The target was elongation factor 1-beta from a Candidatus Woesearchaeota archaeon.

Target sequence: MAKVIMTWKVMPEDSETNLEDIKVEVKKVIEGFDGVINGEMTEEPLAFGLKFVKVSFAYDEDKGTTDDLEEELSSGDLIQSVEVLSVGRAMG

Starting minibinder: SPMSFEELKEEYIKVADSLEESSRSEGERELYRELKEKIKSANREELKNIIEIYIERTDSKLLKVILKKFLAAL

Predicted structure:
């Protein structure tokens, strides 16, 4: 059974949004999907002093797509958008 | 030192590219692409007017914040 390796770029709702609060929400949604976060979530610079949260996680291919998770996150008060940076598969 | 006009354009384009790639709305993606193209060719006064229009058109709080910072730097 293959695992999907997903990397997300999570953009805050605005420049004042607490990135740690974003990490908490992202972790909750990923783990509720039975995903496993790889390593640590990082805060990355973007532009104009803005940062985004980068997260990599694995989940079973049989779970389907993450589209609903991305919509759930972006529909809340903390997150403007979720961008998929990469999608890979791991055998084994 | 303050960012040059061209450096400001480049900073904005990085954010617009990210928002375009993550957007699920074709209307929003077209808005980001349209604004990006107008920014590339605009002089300073044209750009101020364009930014003010796009601040009103977008539903993105993050894009509004970025456009307001861009406008203030011009």
């Amino acid at each position: 059974m293959a695992k999907v390796i997903m990397t997300w770029k999570v953009m805050p709702e605005d420049s004042e949004t607490n990135l740690e609060d974003i990490k908490v929400e992202v972790k909750k949604v990923i783990e509720g999907f039975d995903g496993v976060i790889n390593g640590e979530m990082t805060e990355e610079p973007l532009a104009f002093g803005l940062k985004f949260v980068k997260v990599s996680f694995a989940y079973d291919e049989d779970k389907g797509t993450t589209d609903d998770l991305e919509e759930e996150l972006s529909s809340g008060d903390l997150i403007q958008s979720v961008e998929v940076l990469s999608v890979g598969r791991a055998m084994g | 030192s303050p960012m040059s006009f061209e450096e400001l354009k480049e900073e904005y384009i990085k954010v617009a590219d990210s928002l375009e790639e993550s957007s699920r709305s074709e209307g929003e993606r077209e808005l980001y692409r349209e604004l990006k193209e107008k920014i590339k060719s605009a002089n300073r006064e044209e750009l101020k007017n364009i930014i003010e229009i796009y601040i009103e058109r977008t539903d993105s709080k993050l894009l509004k914040v970025i456009l307001k910072k861009f406008l203030a730097a011009l």

All structures and outcomes described here came from computation, and no affinity was measured.

The predicted effect of K61R on binding was neutral. In the binder's fourth helix, K61 lay against target E13. Arginine kept that contact and formed salt bridges with target E13 and D14, but pairing charges with this acidic loop brought no evident gain, and the starting design remained the baseline.

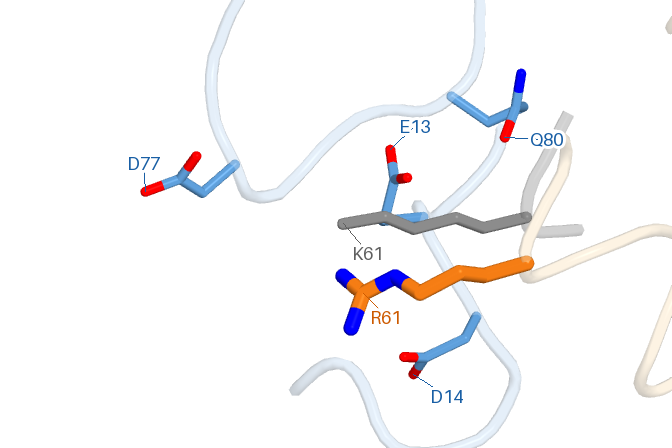
K61R near target E13, D14, D77 and Q80, with the old side chain gray, the new one orange and the target's residues blue. Only one of the repeated predictions is pictured each time, with dashes for its possible hydrogen bonds; some don't hold up in repeat predictions, and the text doesn't count them.

Upon E21R, the complex was predicted to form more readily. E21, in the binder's first helix, had placed a negative charge beside target E83. Arginine still packed there but turned the likely repulsion into a salt bridge, which probably explained the gain. Binder L19 also picked up target M11, and binder V65 reached target S15. This mutant became the baseline.

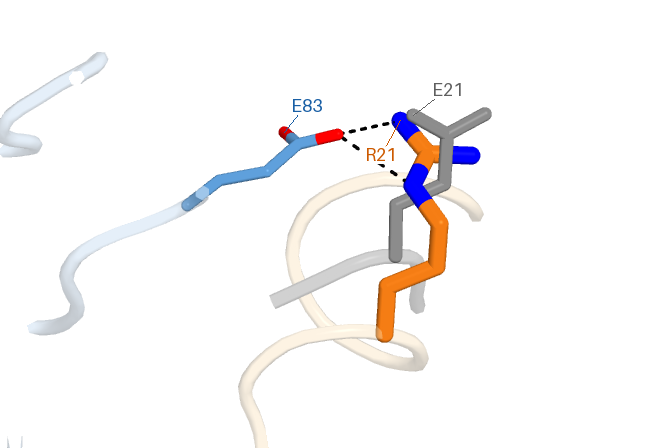
E21R beside target E83.

When K61A was introduced into the new baseline, predicted binding declined. Here the lysine rested on target D14, whereas alanine only grazed target E13, D14 and Q80. Since arginine had been tolerated, the position seemed to need a long, perhaps positive, side chain to reach the acidic loop.

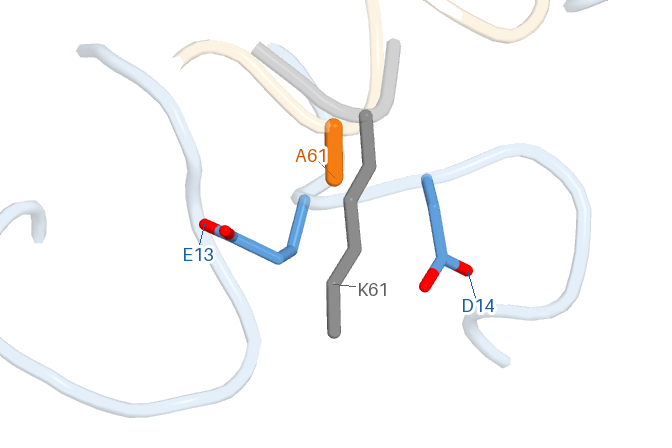
K61A with target E13 and D14.

The predicted effect of R21P was weaker binding. Proline gave up the packing and salt bridge with target E83 and found no lasting partner. Binder S18, L19 and R24 lost their contacts with target E83, M11 and E71, respectively, although others formed around target L46, A47 and L50. Lacking a backbone NH, proline may also have distorted the first helix.

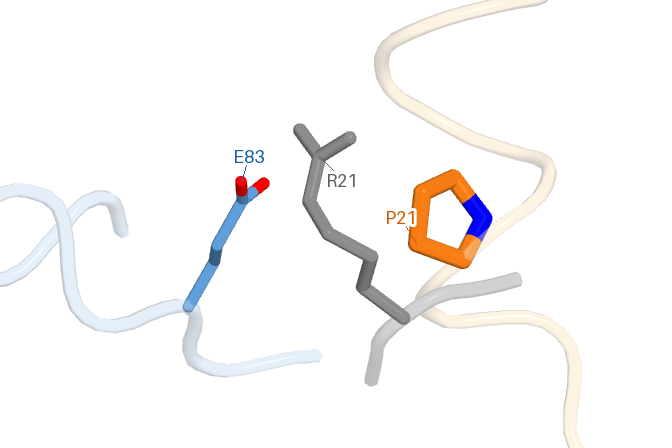
R21P next to target E83.

S18Q was predicted to be a worse binder. The serine, also in the first helix, had hydrogen-bonded to target E83. The mutant could not be placed reliably on the target, so its contacts were unknown. Glutamine can hydrogen-bond too, but may have been too long for a spot where the helix lay close to the target's strands.

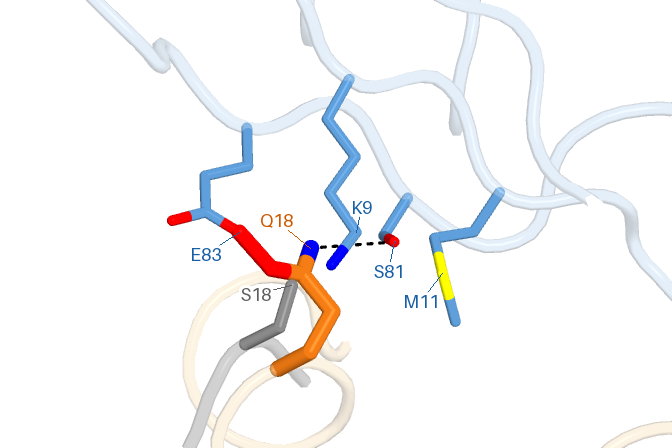
S18Q among target K9, M11, S81 and E83.

The computed effect of E11Y on binding was strongly detrimental. In this baseline, E11 of the binder's first helix only brushed target L46, and with tyrosine no dependable binding arrangement emerged. The ring may have crowded the target around L46, A47 and F48, but the loss of so light a contact did not itself explain the drop.

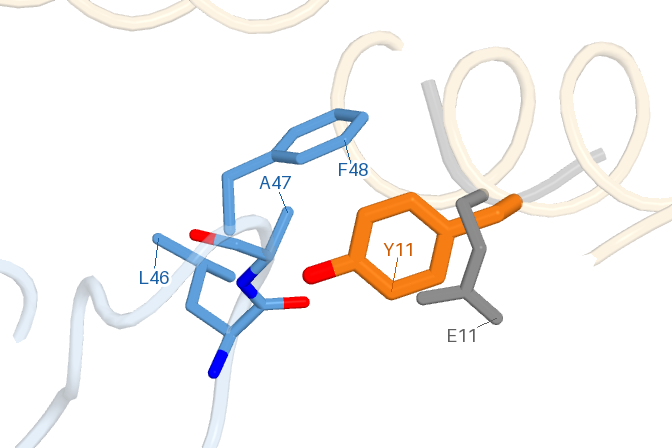
E11Y, with the mutant laid onto the earlier design's pose, near target L46, A47 and F48.

With S60D, the modelled complex formed less readily. This residue, in the loop before the binder's fourth helix, hydrogen-bonded to target Q80 as either serine or aspartate. The surroundings changed, however. Binder L62 lost its backbone hydrogen bond to target E13, the L19 and V65 contacts gained with E21R disappeared, and binder R21 came near the like-charged target K9. Binder V15 did gain target A47. An extra negative charge near the acidic loop may have shifted the binder.

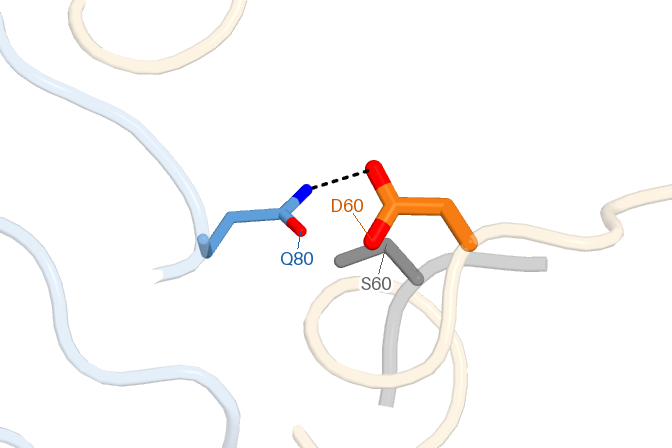
S60D beside target Q80.

When F70W was introduced, predicted binding fell sharply. F70, in the binder's fourth helix, had packed against target F48, and the mutant yielded no trustworthy pose. Tryptophan is also aromatic, so its greater bulk was the more plausible problem, either against F48 or within the binder itself.

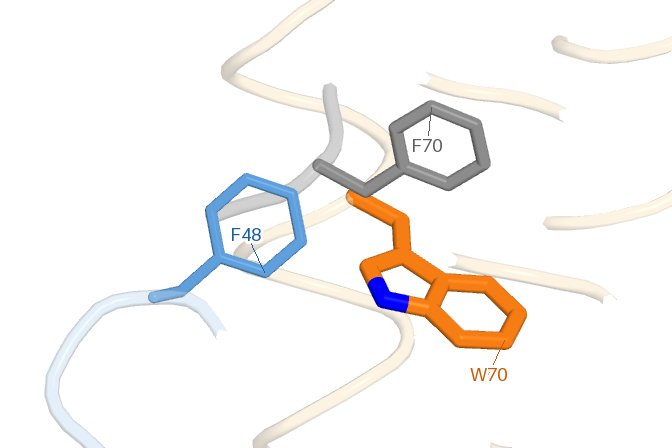
F70W with target F48.

K69A was predicted to weaken binding. The neighbouring lysine in that helix had lain across target F48 and L50, presumably using its hydrocarbon stem, and alanine retained only F48. Binder R24 also came off target E71, and binder L62 off target D14. A methyl group apparently covered too little of this hydrophobic patch.

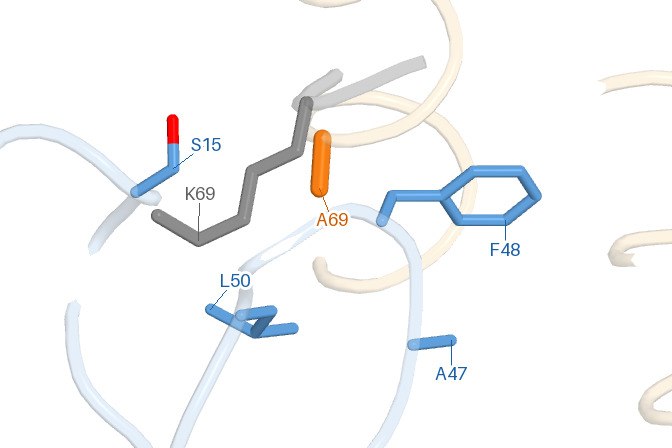
K69A, with the old binder laid onto the new pose, near target S15, A47, F48 and L50.

E11I came out as a poorer binder in the prediction. Isoleucine exchanged glutamate's glancing contact with target L46 for an equally faint one with target A47. Binder L62 gained target P12, while binder K69 lost target L50. As with tyrosine, a more hydrophobic side chain did not help at this position, although the contacts offered no clear reason.

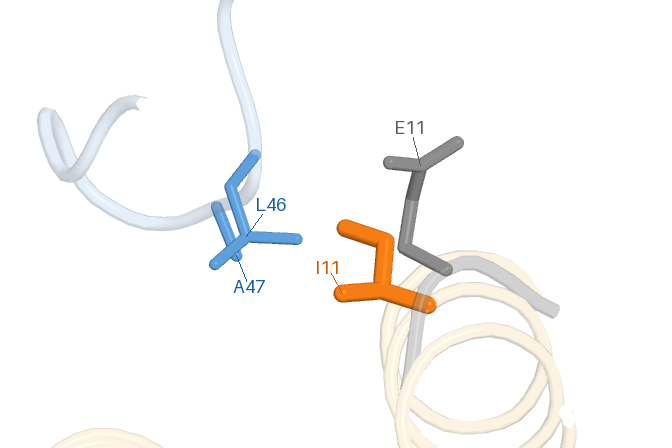
E11I near target L46 and A47.

The effect of K69M on predicted binding was unfavorable. Methionine packed on target F48 and L50 just as lysine had, yet binder R24 again lost its packing on target E71. Covering the patch was therefore not enough. Both replacements for K69 removed a positive charge, which may have mattered against this acidic target even without a direct salt bridge.

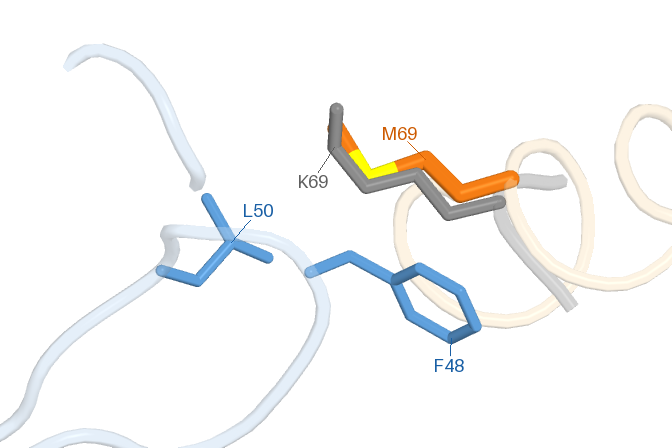
K69M against target F48 and L50.

Upon L62N, the complex was predicted to form far less readily. Near the start of the binder's fourth helix, L62 had packed on target M11 and D14 while its backbone hydrogen-bonded to that of target E13. The mutant had no reliable placement. Asparagine retains the same backbone groups, so the likelier cause was putting a polar amide where a hydrophobic side chain had fitted.

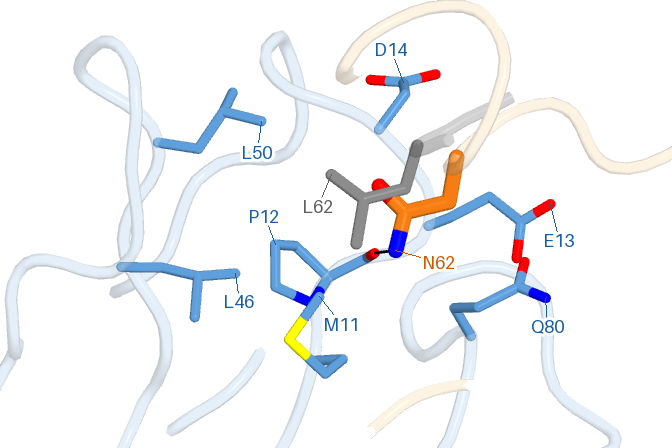
L62N among target M11, P12, E13, D14, L46, L50 and Q80.

When I51L was introduced, predicted binding improved greatly. This residue sat in the binder's third helix and made no persistent contact with the target before or after. Elsewhere, binder E11 gained a hydrogen bond to the backbone of target F48 and binder V15 packed on target A47, while binder L62 left target M11 and D14. Leucine suits helices better than the β-branched isoleucine and may have adjusted the binder's own packing, though the contacts alone did not account for so large a gain. The baseline now carried E21R+I51L.

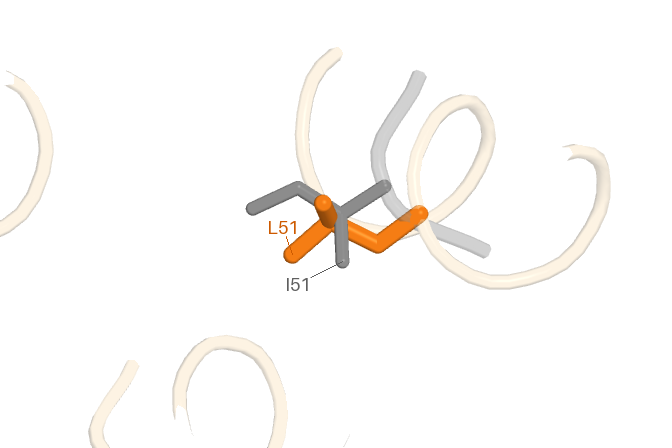
I51L, with no target residue close enough to be drawn.

The predicted effect of I66V was much weaker binding. From the binder's fourth helix, isoleucine reached target F48 and L50, but the shorter valine reached only F48. Binder Y12, V15 and V65 also lost target F48, A47 and L50, respectively. New contacts from binder L19 to target Q80 and binder L62 to target M11 did not compensate. Removing one methylene seemed to loosen the whole hydrophobic cluster.

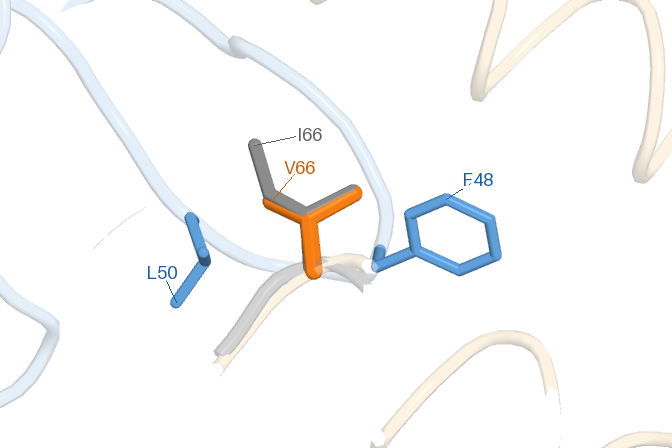
I66V against target F48 and L50.

R24K was predicted to be a far worse binder. From the loop after the binder's first helix, arginine had formed salt bridges with E70 and E71 on a target helix and packed against E71. Lysine kept only the salt bridge to E71. The charge was unchanged, so arginine's longer reach and broad guanidinium group were probably what let it span both carboxylates.

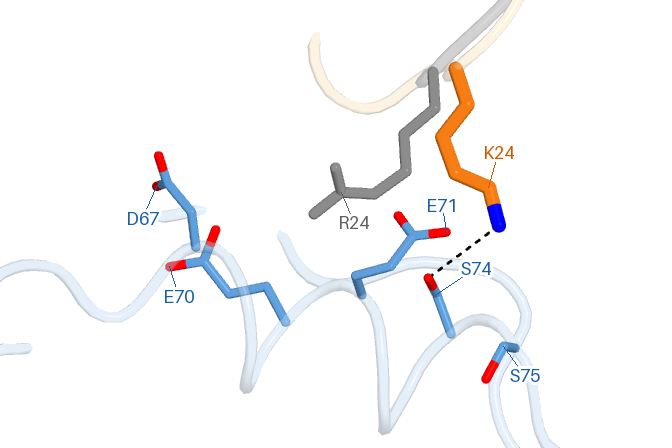
R24K near target D67, E70, E71, S74 and S75.

The modelled effect of A73Q on binding was very unfavorable. At the end of the binder's fourth helix, alanine had made no sustained contact with the target. Glutamine just grazed target F48, and binder V15 lost target A47. A larger polar residue may have disturbed the edge of the hydrophobic cluster, but these small changes left the size of the decline unexplained.

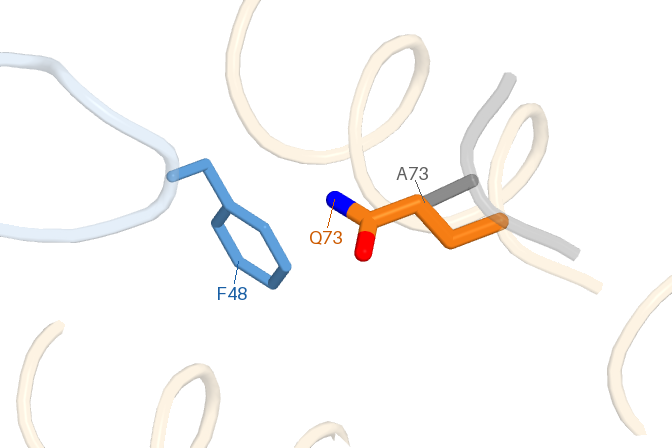
A73Q near target F48.

The best design overall was thus E21R+I51L, with a confidently modelled interface and predicted binding far better than that of the starting design.

Final sequence: SPMSFEELKEEYIKVADSLERSSRSEGERELYRELKEKIKSANREELKNILEIYIERTDSKLLKVILKKFLAAL

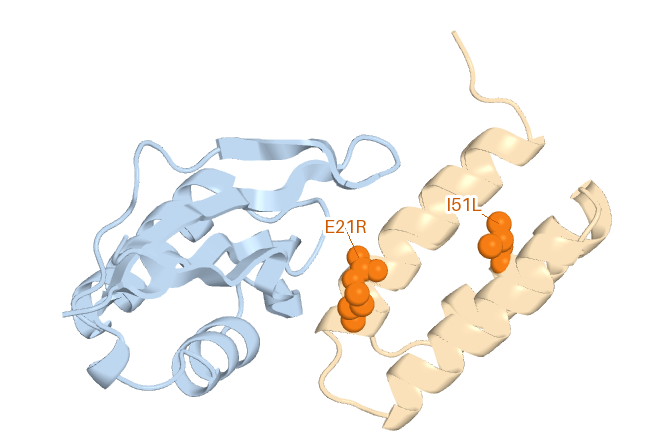
The whole final complex, with the target pale blue, the binder pale orange and the side chains that differ from the start as orange spheres.

Taken together, the predictions favored a closely fitted hydrophobic surface around target L46, A47, F48 and L50, supplied by binder Y12, V15, V65, I66, F70 and the stem of K69, with binder L19 covering target M11. Isoleucine was preferred to valine at binder position 66, phenylalanine to tryptophan at 70, and lysine to alanine or methionine at 69. At the margin, glutamate at 11, hydrogen-bonded to the backbone of target F48, and a small alanine at 73 were worth keeping.

Against the target's acidic residues, the predictions favored long, positive side chains on the binder: arginine at 21 for target E83, arginine specifically at 24 for target E70 and E71, and lysine or arginine at 61 for target E13 and D14. Binder S18, S22 and S60 hydrogen-bonded to target K9 and E83, to S81 and to Q80, respectively, while binder L62 packed on target Q80 and paired its backbone with target E13. Away from the interface, leucine was strongly preferred to isoleucine at binder position 51. The changes to avoid in the binder were acidic residues at 21 or 60, proline at 21, a polar residue at 62, hydrophobic replacements at 11, added bulk at 18, 70 or 73, and shorter side chains at 24, 61, 66 or 69.